Client: Which surface of the target, an 8-oxo-dGTP diphosphatase from Candidatus Uhrbacteria, does my 90-residue minibinder cover?

The target sequence is: MKPIQEIEISVAICERNGKILLIQRKDIKNRQWDKQWEFPGGKIESLEKPLDTVIREVFEETGLSVISASFFLLHHHDWDLEQKILRVHIHCFHCMVGEGEVILETEKAYSSIWTPLAEALDYESLLANKDILNYFLACNAIEHGLNSMNEL

The starting binder is: DDDEIIDALFDKMMNAFYSMMKARGRRGNRLDPDEIREFAKKVKDFDPSNMTLEDAREIKEKLGLDNDELREFLMLLSLFDKVRRRLRRQ

Backbone model:
């Protein structure tokens, strides 16, 4: 019955020195999303590929340069909103990033934190981000098991 | 021969994927294991980092996957791509 709006985004699990970066979203007009911890990322722009988006958004939101990026998940999530279903298609990348201080867009973020992967689930975050993190953990475990089995 | 090892690994991963689909009692597209493997061989050199949503939808339709299965298939391709890149660097 509700109309469906589809959007396509890219997000990055940015890693440096064994920790990943979380950004505390500033979204005063949308209380359900305000102050939630999330990964850097954003909408894929016209003619942009998902990899280009993640590199651009990481730089725009954090000032960090992506050194390498590896796709690991295409995640789908539906937000059941008052007037519509917002269907989000999320291209997820594991990104190694360069050195330097995180410089946030103060209109869009309250703060950031580098946290060990094991502790990232302790942060208040949206369900979609928790799902992505759990899939990333599973991906790493599968990759590790494959390497152990075949000495790859 | 690295190419032979890479091909064998890909076949193992695709067989595991097919087995998981069959164990779940899937309905929908009735591609047999050989058809799935042949299509996946065509996408073996596909770069998931440059995949668009339209590319992903084509894969979903040709293989008869639901969204969860597409997610798992693309995760397997990404893991395969990581392993392949490591082997080719040695």
């Amino acid at each position: 019955m509700k109309p469906i709006q589809e959007i396509e985004i890219s997000v990055a699990i940015c890693e440096r020195n064994g920790k990943i970066l979380l950004i505390q979203r500033k979204d005063i007009k949308n209380r359900q999303w305000d102050k939630q911890w999330e990964f850097p990322g954003g909408k894929i722009e016209s003619l942009e590929k998902p990899l280009d988006t993640v590199i651009r958004e990481v730089f725009e939101e954090t000032g960090l340069s992506v050194i390498s990026a590896s796709f690991f998940l295409l995640h789908h999530h539906d937000w059941d909103l008052e007037q519509k279903i917002l269907r989000v298609h999320i291209h997820c990348f594991h990104c190694m990033v360069g050195e330097g201080e995180v410089i946030l867009e103060t209109e869009k973020a309250y703060s950031s934190i580098w946290t060990p992967l094991a502790e990232a689930l302790d942060y208040e975050s949206l369900l979609a981000n928790k799902d992505i993190l759990n899939y990333f953990l599973a991906c790493n475990a599968i990759e590790h098991g494959l390497n152990s089995m075949n000495e790859l | 021969d690295d190419d032979e090892i890479i091909d064998a690994l890909f076949d193992k991963m695709m067989n595991a994927f097919y087995s998981m689909m069959k164990a779940r009692g899937r309905r929908g597209n009735r591609l047999d294991p050989d058809e799935i493997r042949e299509f996946a061989k065509k996408v073996k050199d596909f770069d998931p980092s440059n995949m668009t949503l339209e590319d992903a939808r084509e894969i979903k339709e040709k293989l008869g996957l639901d969204n969860d299965e597409l997610r798992e298939f693309l995760m397997l391709l990404s893991l395969f791509d990581k392993v392949r890149r490591r082997l080719r660097r040695q």

Consultant: It covers several strands and the neighboring C-terminal helix. A binder loop and helix 4 meet the target's F71, with helix 4 also reaching L73, Y135 and E143, while helix 3 meets E6, E8 and H89. All structures and outcomes here are computed, not measured. Each trial mutates the reference, meaning the best binder so far.

Client: Binder L74 packs on the target's F71 and L74, while binder R86 pairs with target E143 and hydrogen-bonds to N147. Would L74→A/R86→F make a stronger or weaker binder?

Consultant: Much weaker, by prediction, with no reliable pose. Alanine probably leaves a hydrophobic gap, and phenylalanine cannot form a salt bridge; either could be responsible.

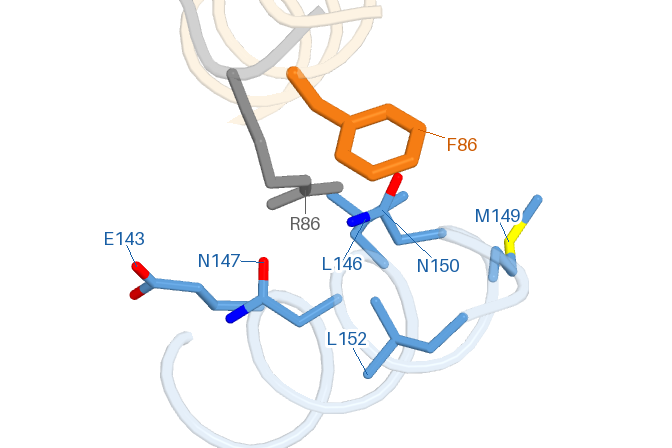
R86→F near target E143 and N147, with the old side chain gray, the new one orange and target residues blue. These views use one predicted model apiece and draw its polar contacts as dashes; the text goes by what most predictions agree on, which may be fewer bonds.

Client: Binder S78 rests against target F71, and R86 holds that salt bridge. Is binding better after S78→A/R86→K, or not?

Consultant: Not. It's predicted to be far worse, without a trustworthy placement. Both changes look mild, so the size of the drop is unexplained.

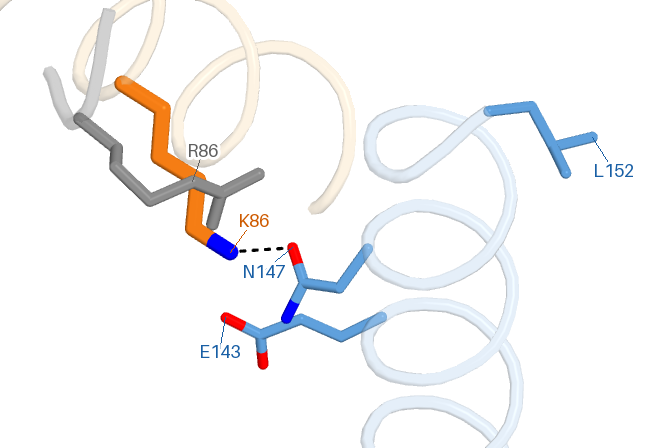
R86→K near target E143 and N147.

Client: Binder K82 and R86 both pair with target E143. Tighter or looser binding after K82→E/R86→K?

Consultant: Far looser in the prediction, and the pose is uncertain. Glutamate may repel E143, though its effect can't be separated from the lysine's.

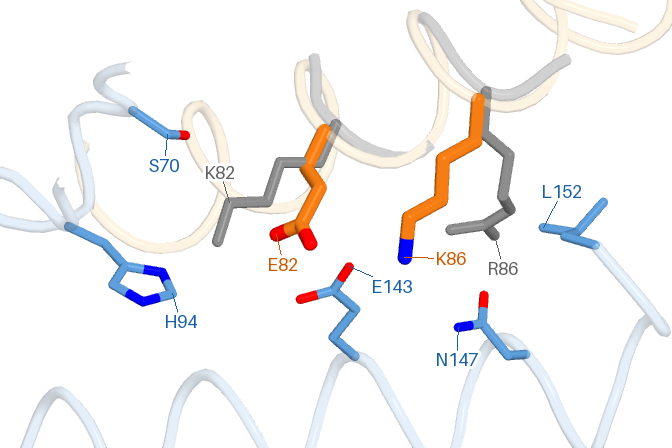
K82→E/R86→K overlaid on the reference pose, near target S70, E143 and N147.

Client: Binder S49 grazes the target around L51 and F93. Binder R71 packs on target L73 and Y135, hydrogen-bonding to H75 and Y135. How would S49→N/R71→L change the interaction?

Consultant: It would weaken it greatly, the prediction says, leaving no dependable pose. Leucine's side chain cannot make those hydrogen bonds, a plausible cause.

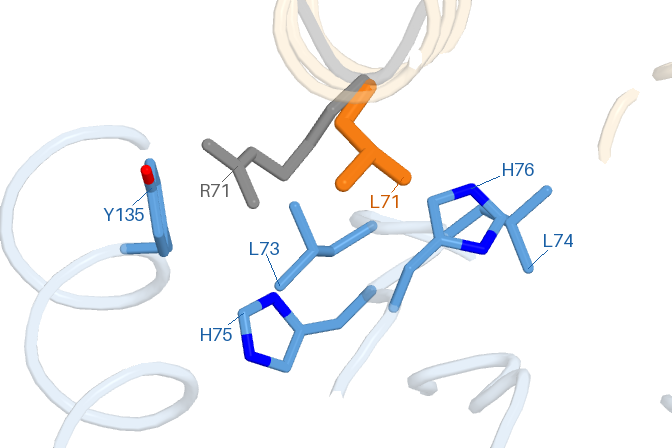
R71→L overlaid on the reference pose, near target L73, H75 and Y135.

Client: Binder L53 packs on target E8 and H89; L87 has no steady contact. Before I order L53→E/L87→I, does it hurt binding?

Consultant: Yes, predicted binding suffers badly, and no convincing pose emerges. I suspect the new negative charge beside E8.

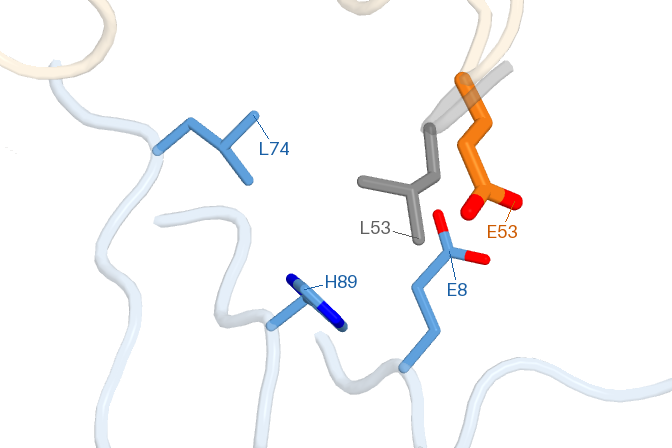
L53→E overlaid on the reference pose, near target E8 and H89.

Client: S49→W/L53→N replaces that lightly touching serine and the same leucine. Stronger or weaker?

Consultant: Much weaker, as modelled, again with no settled placement. Tryptophan may be too bulky, or asparagine may pack less well than leucine.

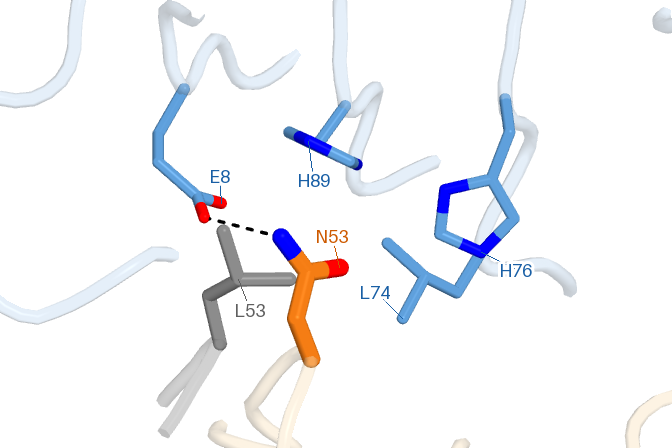
L53→N near target E8, H76 and H89.

Client: S49→V/R71→Q changes the serine near target L51 and the arginine bonded to target H75 and Y135. Is binding better, or not?

Consultant: Better, yes, by a large predicted margin, so this becomes the reference. V49 packs on the target's L51 and F93, and Q71 keeps arginine's packing and hydrogen bonds, although binder L79 loses target C139. Valine's added hydrophobic contact and glutamine's shorter, neutral side chain could each contribute.

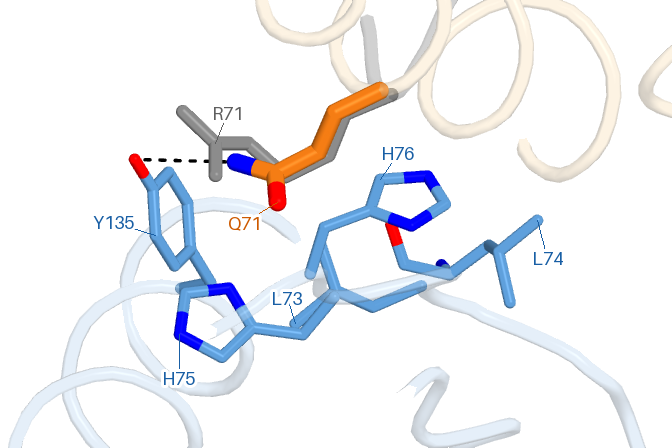
R71→Q near target L73, H75 and Y135.

Client: Binder N15 has no steady contact, and P48 packs on target F71. Tighter or looser after N15→A/P48→L?

Consultant: Tighter, in the prediction, and both mutations are carried forward. L48 still meets F71, perhaps covering the ring better, while A15 stays off the interface. Binder L79 regains C139, but V49 loses F93 and K82 loses its salt bridge.

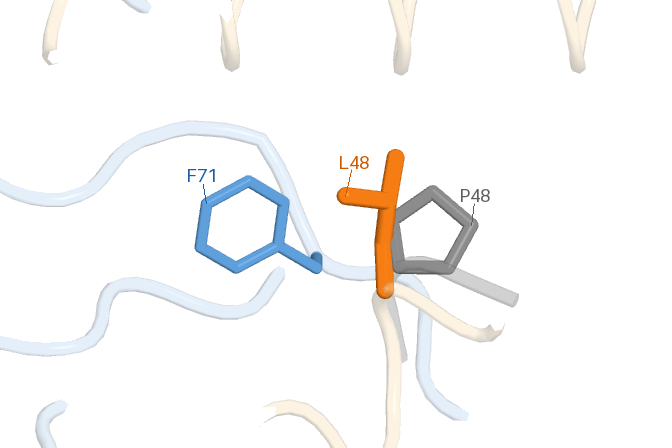
P48→L beside target F71.

Client: Binder L48 sits on target F71, and Q71 bonds to target H75 and Y135. What would L48→P/Q71→T do to the interaction?

Consultant: It is expected to weaken it. Proline still touches F71, and binder M51 gains target L74. Threonine keeps some packing but trades both hydrogen bonds for one to the target's L74 backbone, probably for lack of reach. Restoring proline may also cost something.

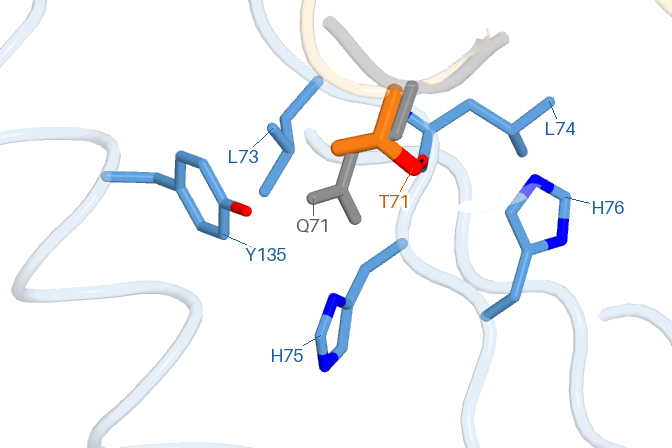
Q71→T near target L74, H75 and Y135.

Client: Binder V49 packs on target L51, and binder M51 on target F71. Does V49→N/M51→A hurt binding?

Consultant: No, it's predicted to be essentially neutral, so the reference stays. N49 hydrogen-bonds to the backbone of target A69 and F71, while A51 only brushes the target. The new bonds may offset lost packing.

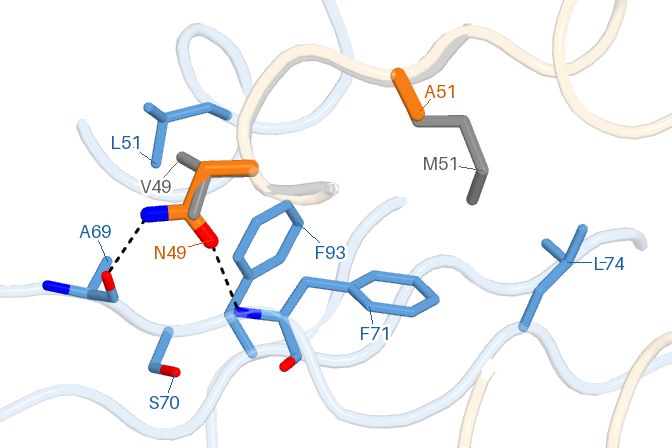
V49→N/M51→A near target L51, A69 and F71.

Client: Binder K82 now only skims target S70 and E143, and L87 skims N150. Would K82→H/L87→Y be stronger or weaker?

Consultant: Far weaker, by prediction. H82 packs on and hydrogen-bonds to E143, but Y87 finds no steady partner and binder R86 stops packing on N147. These small shifts don't explain so large a loss.

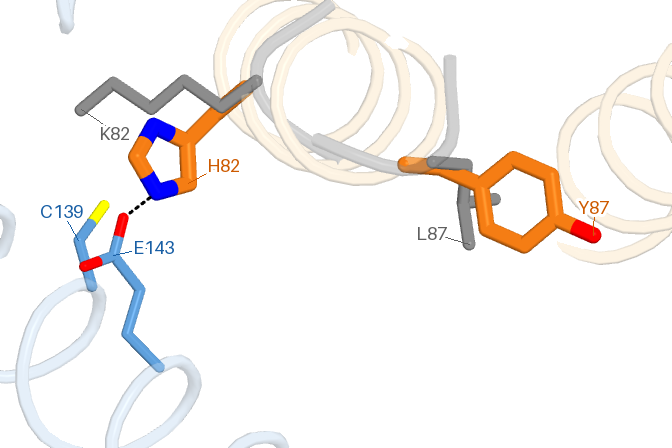
K82→H/L87→Y near target C139 and E143, with the old binder overlaid on the new pose.

Client: Neither R26 nor E54 of the binder steadily touches the target. Is binding better after R26→K/E54→K?

Consultant: Not better; about unchanged in the prediction, so neither is kept. Both lysines stay out of contact, which likely explains it, although binder R86 gains a salt bridge to target E143.

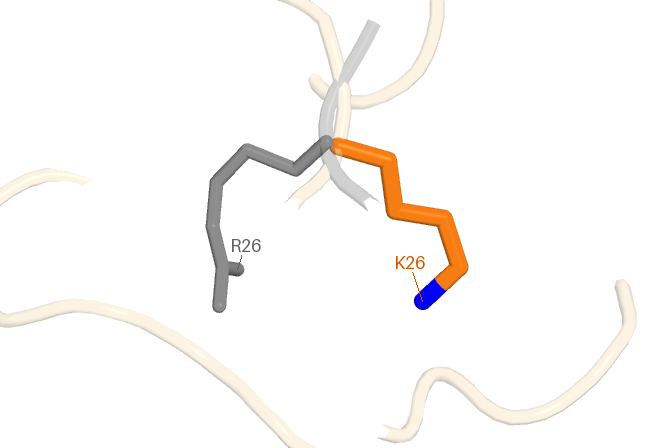
R26→K, with no target residue close enough to draw.

Client: L48→A/Q71→R alters the leucine on target F71 and the glutamine at target H75 and Y135. Tighter or looser?

Consultant: Much looser, as computed. Both replacements keep the same partners, so the contacts don't explain it. Alanine may cover F71 poorly, or arginine may fit less comfortably than glutamine.

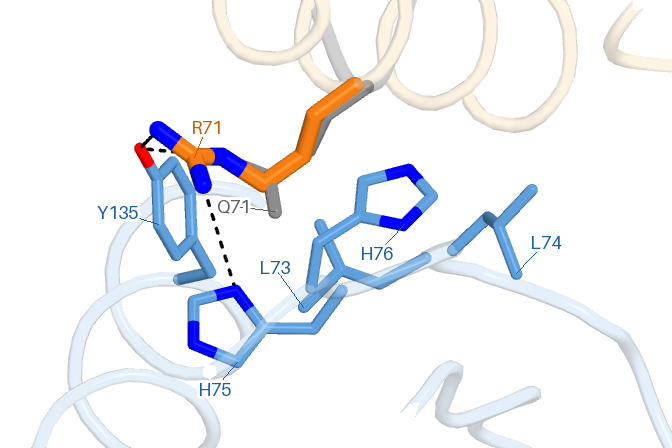
Q71→R near target L73, H75 and Y135.

Client: Binder R57 pairs with target E6, and R86 now meets target N147 and E151. How would R57→E/R86→K change the interaction?

Consultant: It likely wouldn't change predicted binding, and the reference stands. E57 loses E6, and K86 keeps N147 but loses E151, while binder K82 regains E143. The lost salt bridges seem dispensable or compensated. Lysine is thus tolerable here, so the earlier losses involving it may reflect the accompanying mutations or the older background.

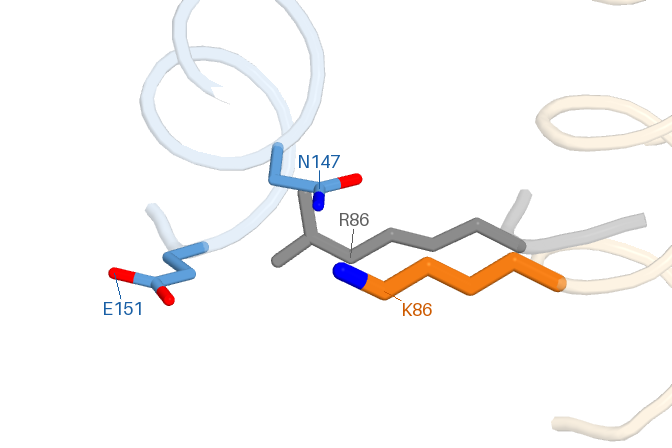
R86→K near target N147 and E151.

Client: Binder V49 touches target L51, and L53 touches target E8 and H89. Before I order V49→S/L53→K, does it hurt?

Consultant: Yes, predicted binding suffers. S49 still packs on L51 and adds a backbone hydrogen bond there, but K53 keeps only E8. Binder R57 loses E6, while M51 gains target L74 and K82 regains E143. Losing leucine's packing on H89 may matter, though the serine could share the blame.

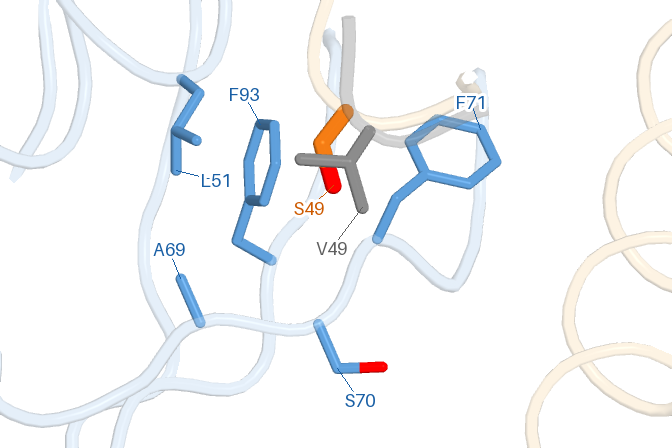
V49→S near target L51, F71 and F93.

Client: Binder L48 and L74 both lie on target F71, the latter also on target L74. Would L48→N/L74→F be stronger or weaker?

Consultant: Much weaker, in the prediction, with no credible pose. Asparagine may be too polar for this patch, and phenylalanine may crowd it.

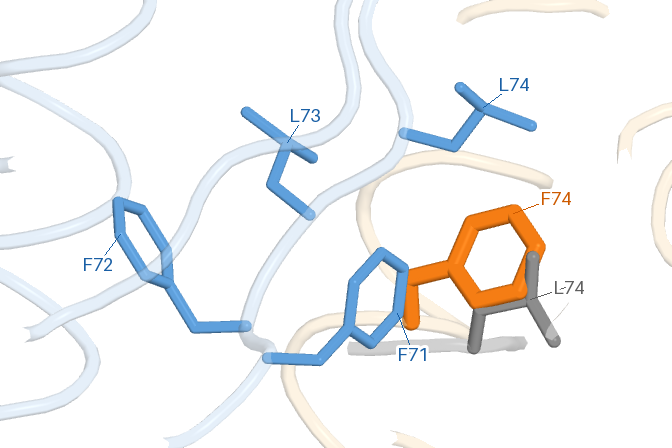
L74→F near target F71, L73 and L74.

Client: Binder M51 packs on target F71, and R86 bonds to target N147 and E151. Is binding better after M51→F/R86→H?

Consultant: No, it's predicted to be far worse, and the placement is unreliable. A rigid ring may not fit where methionine bends, and histidine lacks arginine's reach and dependable charge.

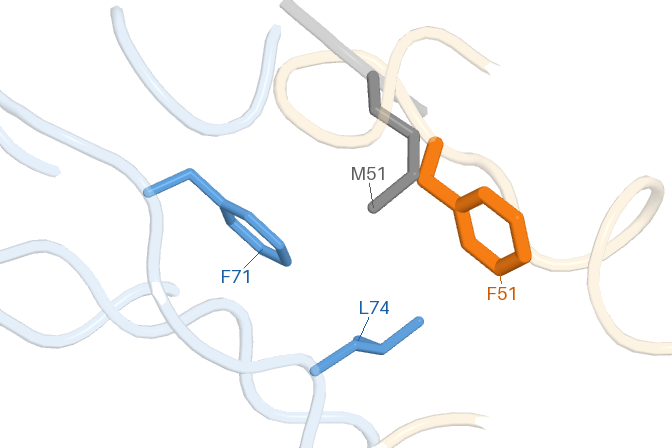
M51→F near target F71 and L74.

Client: L74→N/R86→N replaces the leucine on target F71 and L74 and the arginine at target N147 and E151. Tighter or looser?

Consultant: Far looser, as modelled, with no well-defined pose. Plausibly a polar group suits the hydrophobic patch poorly, while the other asparagine is too short to replace arginine.

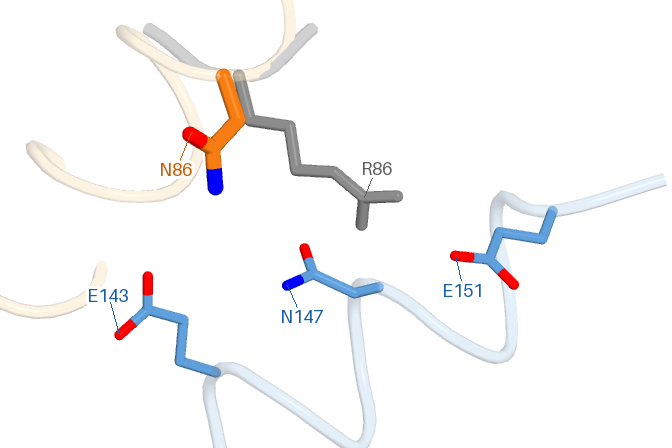
R86→N overlaid on the reference pose, near target E143, N147 and E151.

Client: Which design comes out best overall?

Consultant: The one carrying N15→A/P48→L/S49→V/R71→Q. It is predicted to bind far better than the start, with a confidently modelled interface.

Its sequence is: DDDEIIDALFDKMMAAFYSMMKARGRRGNRLDPDEIREFAKKVKDFDLVNMTLEDAREIKEKLGLDNDELQEFLMLLSLFDKVRRRLRRQ

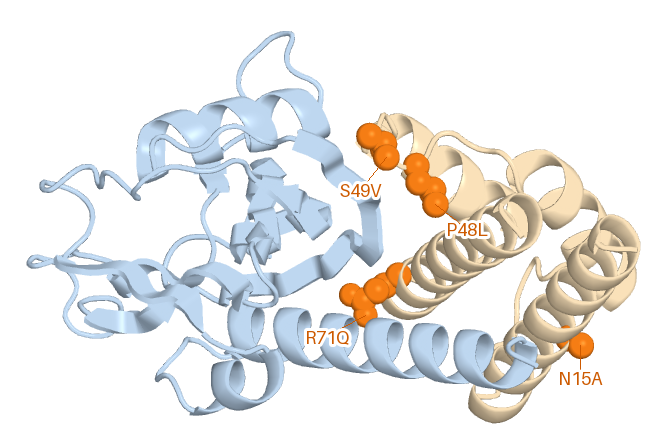
The final complex, with the target pale blue, the binder pale orange and side chains that differ from the start as orange spheres.

Client: So what does this target want from a binder?

Consultant: The predictions favor nonpolar cover around target F71, with leucines at binder 48 and 74, supported by M51 and S78. They favor leucine at binder 53 against target E8 and H89, and glutamine at 71, hydrogen-bonding to target H75 and Y135. At binder 49, valine packs on target L51, though asparagine is tolerated alongside A51. Binder 86 seems to need a long, positive side chain near target N147.

Binder N67 packs on target H76, and hydrophobic M75, L79 and V83 lie along the target's helix from Y135 to L146, but no trial varies them.

The predictions disfavor polar or charged residues at binder 53, smaller, polar or aromatic ones at 74, rings at 51 or 86, and glutamate or histidine at 82. Since mutations always come in pairs, these preferences remain inferences.